# Designing an antibody Fv against the antitoxin RelB

The target is the addiction module antitoxin RelB from the Parcubacteria group.

Target sequence: MAQPQTGVEIKYHPLVFRVDIPKLDKAVRERIKISIEKKLAIAPLLYGIPLRNELRPLRKVRIGDYRILFLLEDMEVFIIAIGNRKEIYKLTKKRIQVYTIW

Starting Fv, numbered sequentially along each chain: VH: DVQLQQSGAELVRPGASVKLSCKASGYTDPHVIVHWVKQTPVHGLEWIGAIYLRYGGAAYSQKFKGKATKTADKSSSTAYMELRSLTSEDSAVYYCTINFRDSLLLDYWGQGTLVTVSS VL: DIVMTQSPKSMSMSVGERVTLSCKASENIYDGLSWYQQKPEQSPKLLIYGASSRDTGVPDRFTGSGSATDFTLTLSSVQAEDLADYYCGQDYDSRYTFGAGTKLELK

Predicted complex (target, then binder):
Amino acid sequence: MAQPQTGVEIKYHPLVFRVDIPKLDKAVRERIKISIEKKLAIAPLLYGIPLRNELRPLRKVRIGDYRILFLLEDMEVFIIAIGNRKEIYKLTKKRIQVYTIW
Amino acid sequence: DVQLQQSGAELVRPGASVKLSCKASGYTDPHVIVHWVKQTPVHGLEWIGAIYLRYGGAAYSQKFKGKATKTADKSSSTAYMELRSLTSEDSAVYYCTINFRDSLLLDYWGQGTLVTVSS
Amino acid sequence: DIVMTQSPKSMSMSVGERVTLSCKASENIYDGLSWYQQKPEQSPKLLIYGASSRDTGVPDRFTGSGSATDFTLTLSSVQAEDLADYYCGQDYDSRYTFGAGTKLELK
Repeated sequence: MAQPQTGVEIKYHPLVFRVDIPKLDKAVRERIKISIEKKLAIAPLLYGIPLRNELRPLRKVRIGDYRILFLLEDMEVFIIAIGNRKEIYKLTKKRIQVYTIW
Repeated sequence: DVQLQQSGAELVRPGASVKLSCKASGYTDPHVIVHWVKQTPVHGLEWIGAIYLRYGGAAYSQKFKGKATKTADKSSSTAYMELRSLTSEDSAVYYCTINFRDSLLLDYWGQGTLVTVSS
Repeated sequence: DIVMTQSPKSMSMSVGERVTLSCKASENIYDGLSWYQQKPEQSPKLLIYGASSRDTGVPDRFTGSGSATDFTLTLSSVQAEDLADYYCGQDYDSRYTFGAGTKLELK
């Protein structure tokens, strides 16, 4: 009997689907979906770039002008925000106040 | 069925402290955020702050920073809030309410705890 | 902090009248707005979430609308049991700030 595969679970902040995804055009949504499936679901530590300072312990993935900001804990990727690099960090700071560890 | 049980009413003197509790039960999701809300006739509902039961991270409204301190006992699924240096302005009903990390809904509320600060 | 401003502070209505309550956010909160009803001696009860979605068991006469900064709760025909305080609250960040409330009274 094959071992159960322990995989990376992908979870989303509710505002990702309510706010972030609807703002994206169709082509960008597909690129982001592929990046989640091919990078974050497979090797989030490898592809996720650590953030510094008040955004610790978050990580990011770059997709052109867009970013996926996420938290990795216990083989779970919790995607906090998806958006354009110009606004994503401010948006994420508003969302994570309870999640930051200080 | 999710339930939030709050500690009983408090009658306290000015300058004292009080510690309120909120025990959450009836759920399996470990990602529970507990919020505290003050209610007075003058101001209505005021968000005080929140604590993440799993990790203990807390956030506070600017107005209540320094007045309120939040702690949690994740083994008993209980959130605590201590109110310091009480004045008559702190007399209120205090509610706890929760959301789960993957839902933003505040659809479960405790019964409220009346705090009366009497000079 | 995101500030939620409700108006009016109170209103008196007759059964069957249409009522509109206003809630304004100090910044764009998209659809991150909930409405709560609190009857005397009771805890708040969620009515509307996501600006316009009714919670389970909420009558059709309650309609939420709006986005970005301006939101409205409409009761199409006020009933006697709708006597309550009504609060809006935002969930756009993890800080659930509330408006000061609107008291609905029946004549």

The structures and binding effects described here, however plausible, are computed and have not been measured.

## CDR-H2, CDR-H3 and CDR-L2

Step 1. What happens with VH S103A + VL G50P, where the serine grazes target P14 and the glycine grazes target R18?

Result: The pair is predicted to weaken binding. No reliable pose emerges, and the two effects cannot be separated. The starting design remains the incumbent, the best so far.

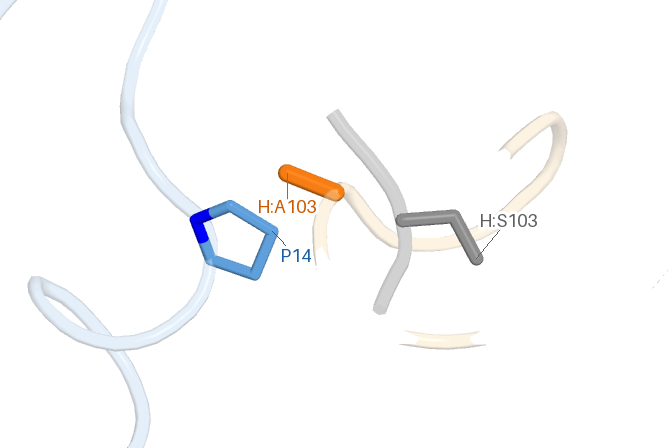
VH S103A near target P14, with the old side chain gray, the new one orange and target residues blue. The close-ups each come from a single predicted structure, whose polar contacts are dashed; the text counts only contacts that most of the models share.

Step 2. VH Y52 rests against target V98 and Y99. How does the larger ring of VH Y52W fare?

Result: Predicted affinity decreases, so tyrosine stays. The complex cannot be placed with confidence, perhaps because tryptophan is too bulky here.

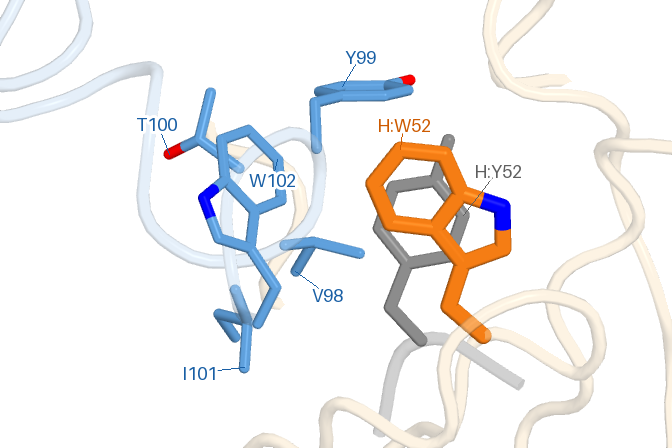
VH Y52W beside target V98, Y99, T100, I101 and W102.

Step 3. What does VL S53T + VL D55H do at two CDR-L2 positions that have no lasting contact with the target?

Result: Predicted binding is essentially unchanged, and the incumbent stands. Neither new side chain engages the target, which probably explains the indifference.

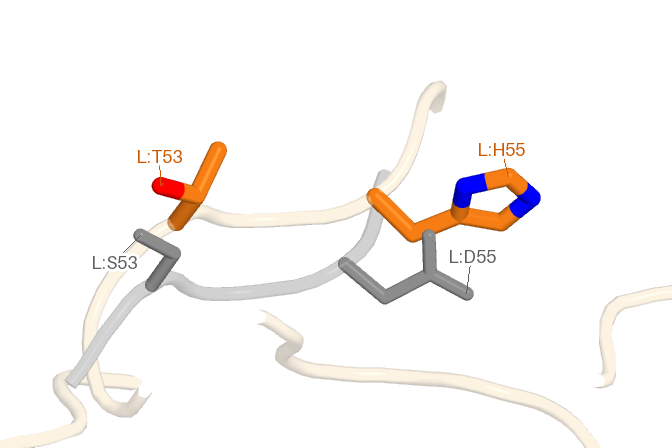
VL S53T + VL D55H, with no target residue near enough to draw.

## Around target L15, R18 and V98

Step 4. VL G32, in CDR-L1, makes no consistent target contact. What if VL G32I gives it a side chain?

Result: Predicted affinity increases greatly, and this becomes the incumbent. The isoleucine lies against L15 and R18 on a target helix, probably filling empty space with nonpolar surface. The gain comes despite two lost salt bridges, VL E27 to target K94 and VL D91 to target R18.

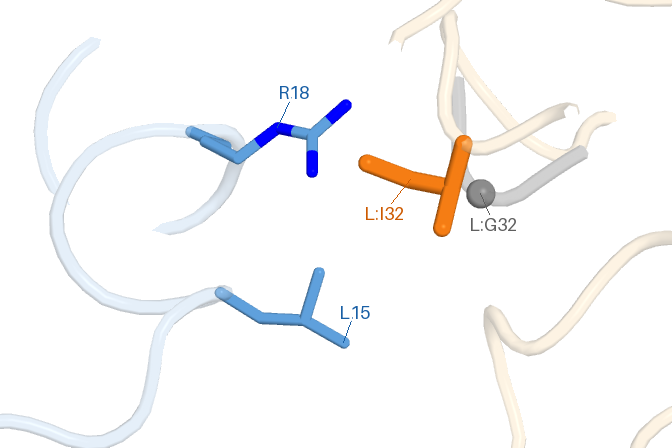
VL G32I with target L15 and R18.

Step 5. How does VH Y52H compare with the tyrosine that covers target V98 and Y99?

Result: This variant is less likely to bind, by the model, and is dropped. Histidine keeps target Y99 but loses V98, and a salt bridge from VH R54 to target E73 disappears. The smaller ring may cover too little in this setting.

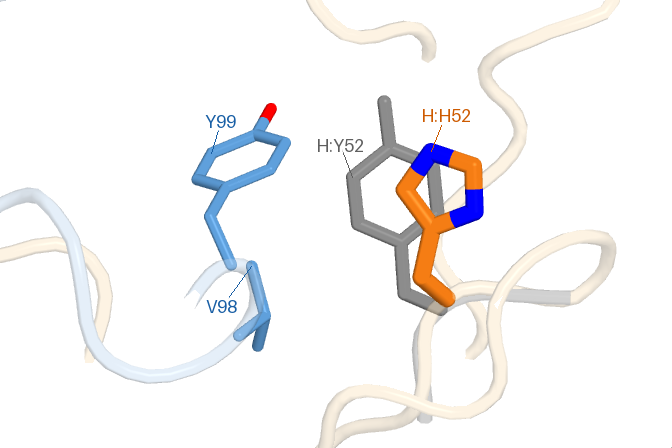
VH Y52H next to target V98 and Y99.

Step 6. VL D31 holds target R18 through a salt bridge and a backbone hydrogen bond. What follows from VL D31L?

Result: The change is expected to reduce affinity and is not kept. Leucine finds no stable contact, suggesting that this spot needs a partner for the arginine's charge.

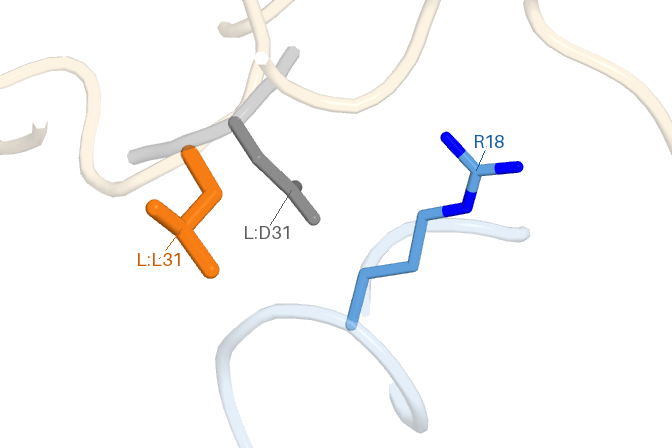
VL D31L and target R18.

Step 7. VL G50 skims target R18, while VL Y92 leans on target L15. What comes of VL G50L + VL Y92R?

Result: Predicted binding is reduced, and the incumbent holds. The leucine packs against target R18 while VL I32 loses that contact. VL D93 gains packing with target K94, but the new arginine sits near that same lysine, where like charges may repel.

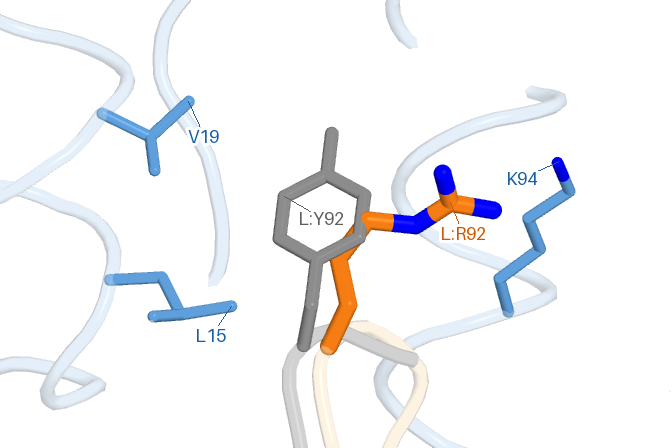
VL Y92R among target L15, V19 and K94.

## The CDR3 loops and CDR-H2

Step 8. VH S103 only brushes target P14. What is the effect of removing its side chain with VH S103G?

Result: This is predicted to weaken binding sharply, so serine stays. No trustworthy pose is found. So faint a contact does not explain the loss, though glycine might loosen CDR-H3.

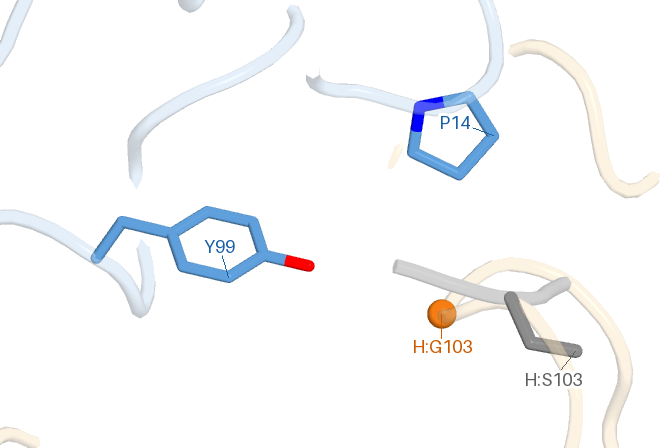
VH S103G near target P14 and Y99.

Step 9. What does VL Y92R do alone, replacing the ring that sits on target L15?

Result: Predicted affinity decreases steeply, and the change is discarded. Arginine hardly reaches target L15, and new contacts from VH A59 to target V98 and VL S94 to target H13 do not compensate. A charged side chain seems a poor substitute for the ring on this nonpolar patch.

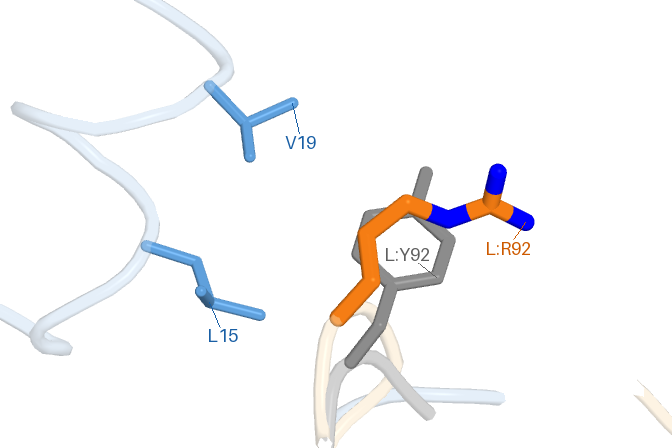
VL Y92R with target L15 and V19.

Step 10. VH S103 lightly touches target P14, as VL D93 does target K94 and Q97. How does VH S103W + VL D93T turn out?

Result: By the model, the pair is far less likely to bind and is set aside. The pose is too uncertain to interpret. Either change could be responsible, although every variant lacking VH S103 has lost ground.

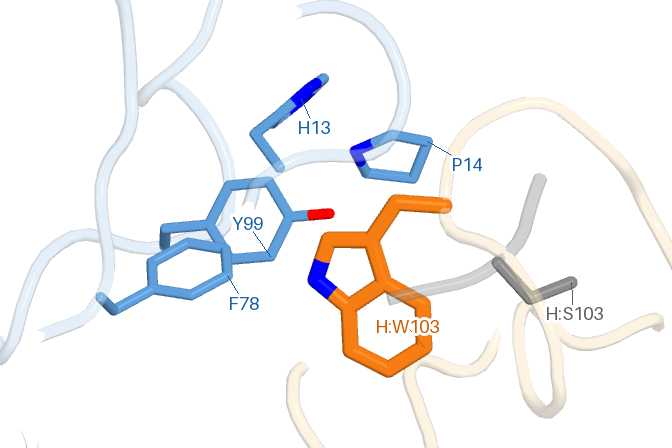
VH S103W, laid onto the earlier design's pose, with target H13, P14, F78 and Y99.

Step 11. Does VH I51L matter, given that the isoleucine just grazes target V98?

Result: Predicted affinity stays about level, so the incumbent is retained. Leucine makes no regular contact, and the old one was probably worth little.

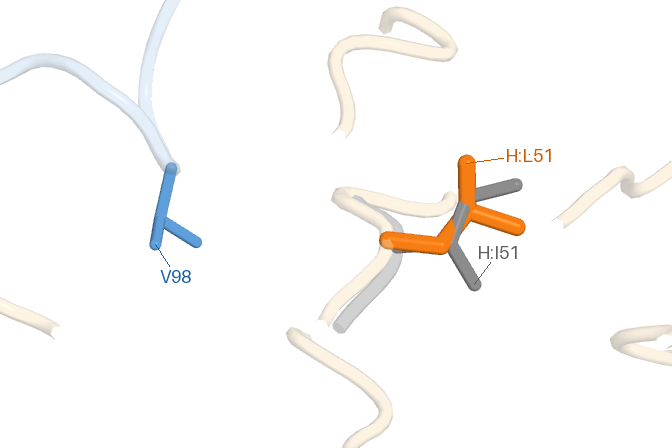
VH I51L near target V98.

Step 12. VH L104 nestles against target P14 and L15. What happens when VH L104I moves its branch point?

Result: The change is expected to enhance affinity and joins the incumbent. Isoleucine keeps target P14, though both it and VL Y92 lose target L15. Meanwhile target K94 gains a salt bridge from VL E27, packing from VL D93 and a backbone-to-backbone hydrogen bond with VL S94. The benefit may therefore come from a shift in how the Fv sits.

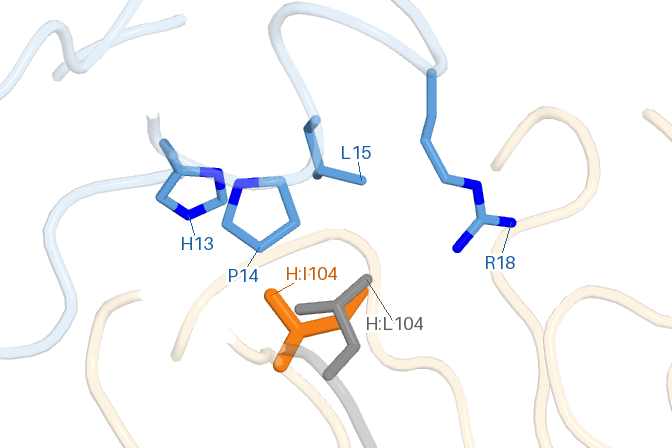
VH L104I with target H13, P14, L15 and R18.

Step 13. VH Y52 still contacts target V98 and Y99, while VL Y96 has no persistent target contact. What does VH Y52H + VL Y96R bring?

Result: Predicted binding is improved, and both changes carry forward. Histidine now keeps both target residues, while the arginine makes no steady contact. VL Y92 packs against target K94, VL D93 forms a salt bridge with it, and VL S94 meets target R95, although VH R54 loses a salt bridge to target D74. Histidine alone fared worse in step 5, so its effect may depend on VL R96 or VH I104. Neither change can take sole credit.

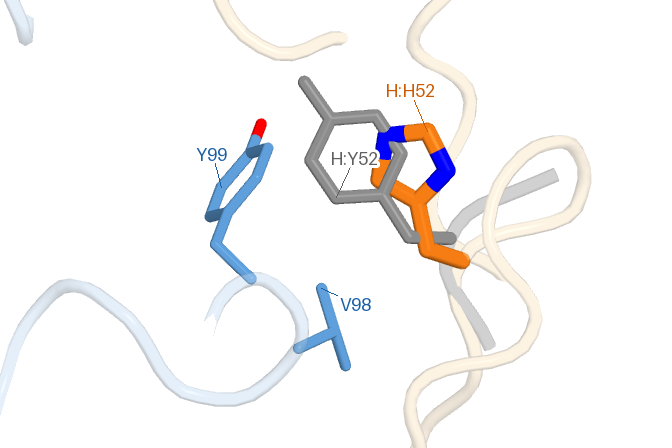
VH Y52H against target V98 and Y99.

## The charged and polar contacts

Step 14. VL G50 and VL R95 make glancing contact with target R18 and Q97, respectively. What about VL G50S + VL R95K?

Result: Predicted binding is much the same, and neither change is adopted. Serine hydrogen-bonds to target R18 and lysine packs against target Q97, but these added contacts bring no clear benefit.

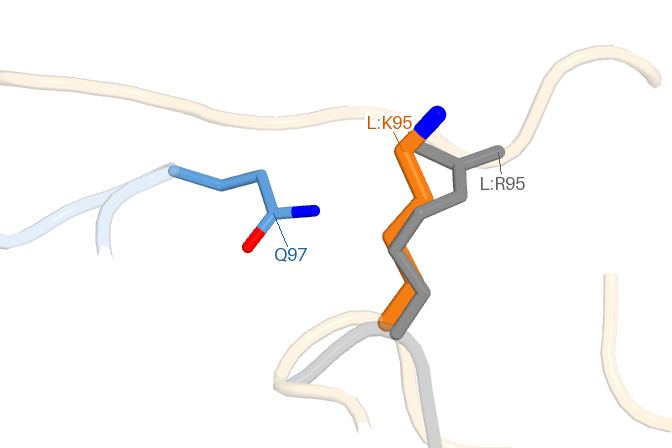
VL R95K beside target Q97.

Step 15. VH R101 forms a salt bridge with target E76 and lies on target F78 and Y99, close to the positive target K11. VH D102 skims target K11, P14 and F78. How does VH R101Q + VH D102E fare?

Result: The pair is predicted to weaken binding, leaving the incumbent in place. Glutamine preserves the aromatic contacts and glutamate pairs with target K11, but the E76 bridge is gone. VL Y92 trades target K94 for L15, which VH I104 loses after having regained it. The new ion pair apparently cannot offset these losses.

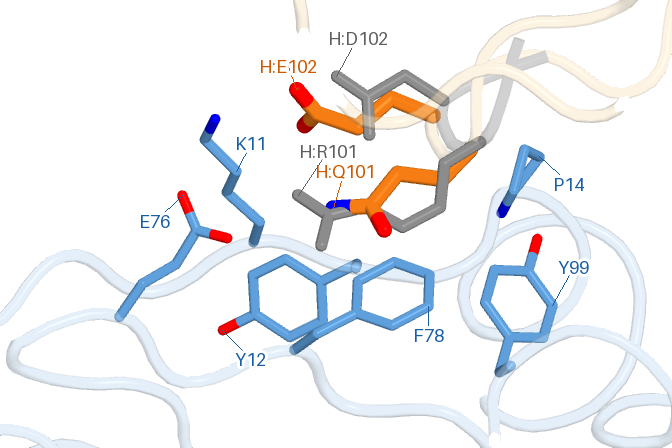
VH R101Q + VH D102E with target K11, Y12, P14, E76, F78 and Y99.

Step 16. VL D93 both packs and pairs its charge with target K94. What does the neutral VL D93N do?

Result: Predicted affinity decreases, so aspartate stays. Asparagine keeps the packing without the salt bridge, suggesting that the charge matters. Contacts also vanish from VH H52 to target V98, VH I104 to target L15 and VL Y92 to target K94.

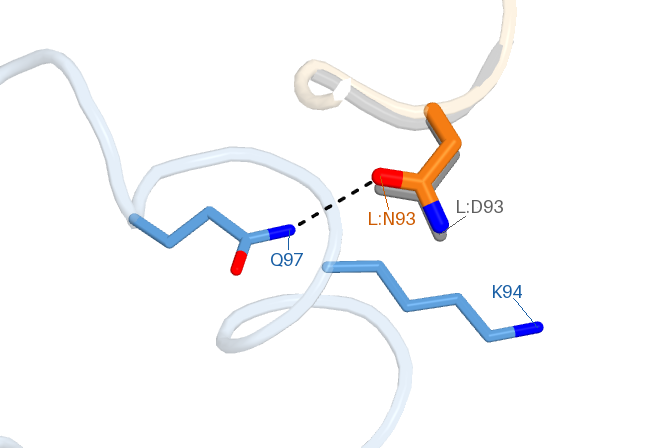
VL D93N near target K94 and Q97.

Step 17. VL E27 also forms a salt bridge with target K94. What is the effect of VL E27I?

Result: It is expected to reduce affinity and is not taken up. Isoleucine makes no lasting contact, and VL Y92 slips off target K94 too. That lysine seems best held by both acidic partners.

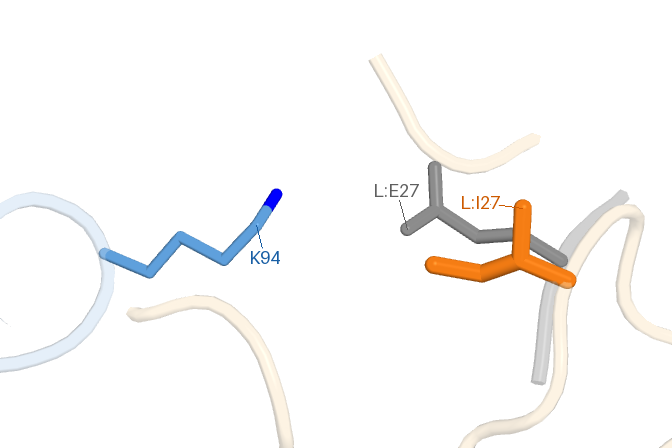
VL E27I and target K94.

Step 18. VH Y55 hydrogen-bonds to target E73 and rests on target Y99 and W102. What happens with VH Y55E?

Result: Predicted binding is reduced, and the incumbent stands. Glutamate touches target I101 but gives up the aromatic packing and brings negative charge near target E73, both plausible costs. VH H52 also loses target V98, and VL Y92 loses target K94.

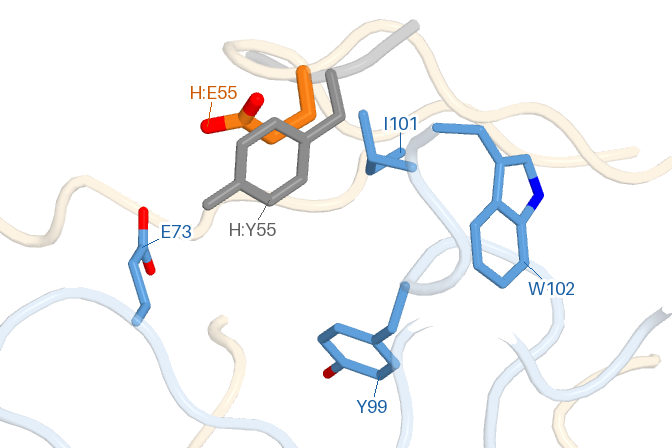
VH Y55E among target E73, Y99, I101 and W102.

## The whole interface

The best design carries VH Y52H + VH L104I + VL G32I + VL Y96R. Its interface is modelled with confidence, and its predicted binding is greatly improved over the start.

Final Fv: VH: DVQLQQSGAELVRPGASVKLSCKASGYTDPHVIVHWVKQTPVHGLEWIGAIHLRYGGAAYSQKFKGKATKTADKSSSTAYMELRSLTSEDSAVYYCTINFRDSILLDYWGQGTLVTVSS VL: DIVMTQSPKSMSMSVGERVTLSCKASENIYDILSWYQQKPEQSPKLLIYGASSRDTGVPDRFTGSGSATDFTLTLSSVQAEDLADYYCGQDYDSRRTFGAGTKLELK

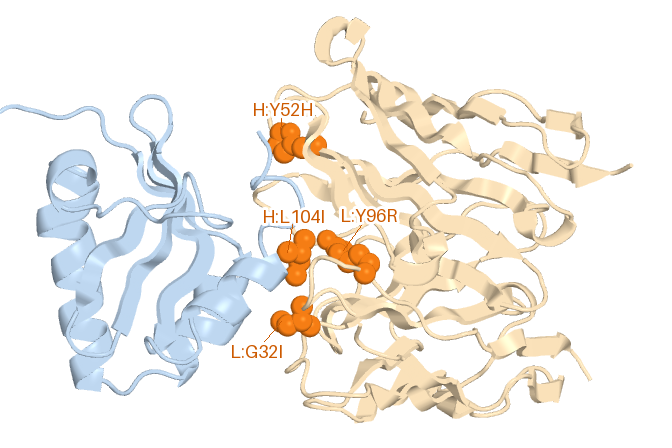
The final complex, with the target pale blue, the binder pale orange and side chains that differ from the start as orange spheres.

The predictions favor nonpolar cover for the target's P14, L15 and V19, supplied by isoleucines at VH 104 and VL 32 and tyrosines at VL 30 and VL 92. They favor acidic partners for its basic residues: VL D31 for target R18, and VL E27 and VL D93 for target K94. On the target's strands, VH R101 pairs with E76 while covering F78, and VH Y55 hydrogen-bonds to E73. The target's V98 and Y99 suit a modest ring at VH 52, with histidine favored only in the company of VH I104 and VL R96.

The same predictions argue for keeping VH S103 despite its faint contact, and against removing those acids or placing tryptophan at VH 52, arginine at VL 92 or glutamate at VH 55.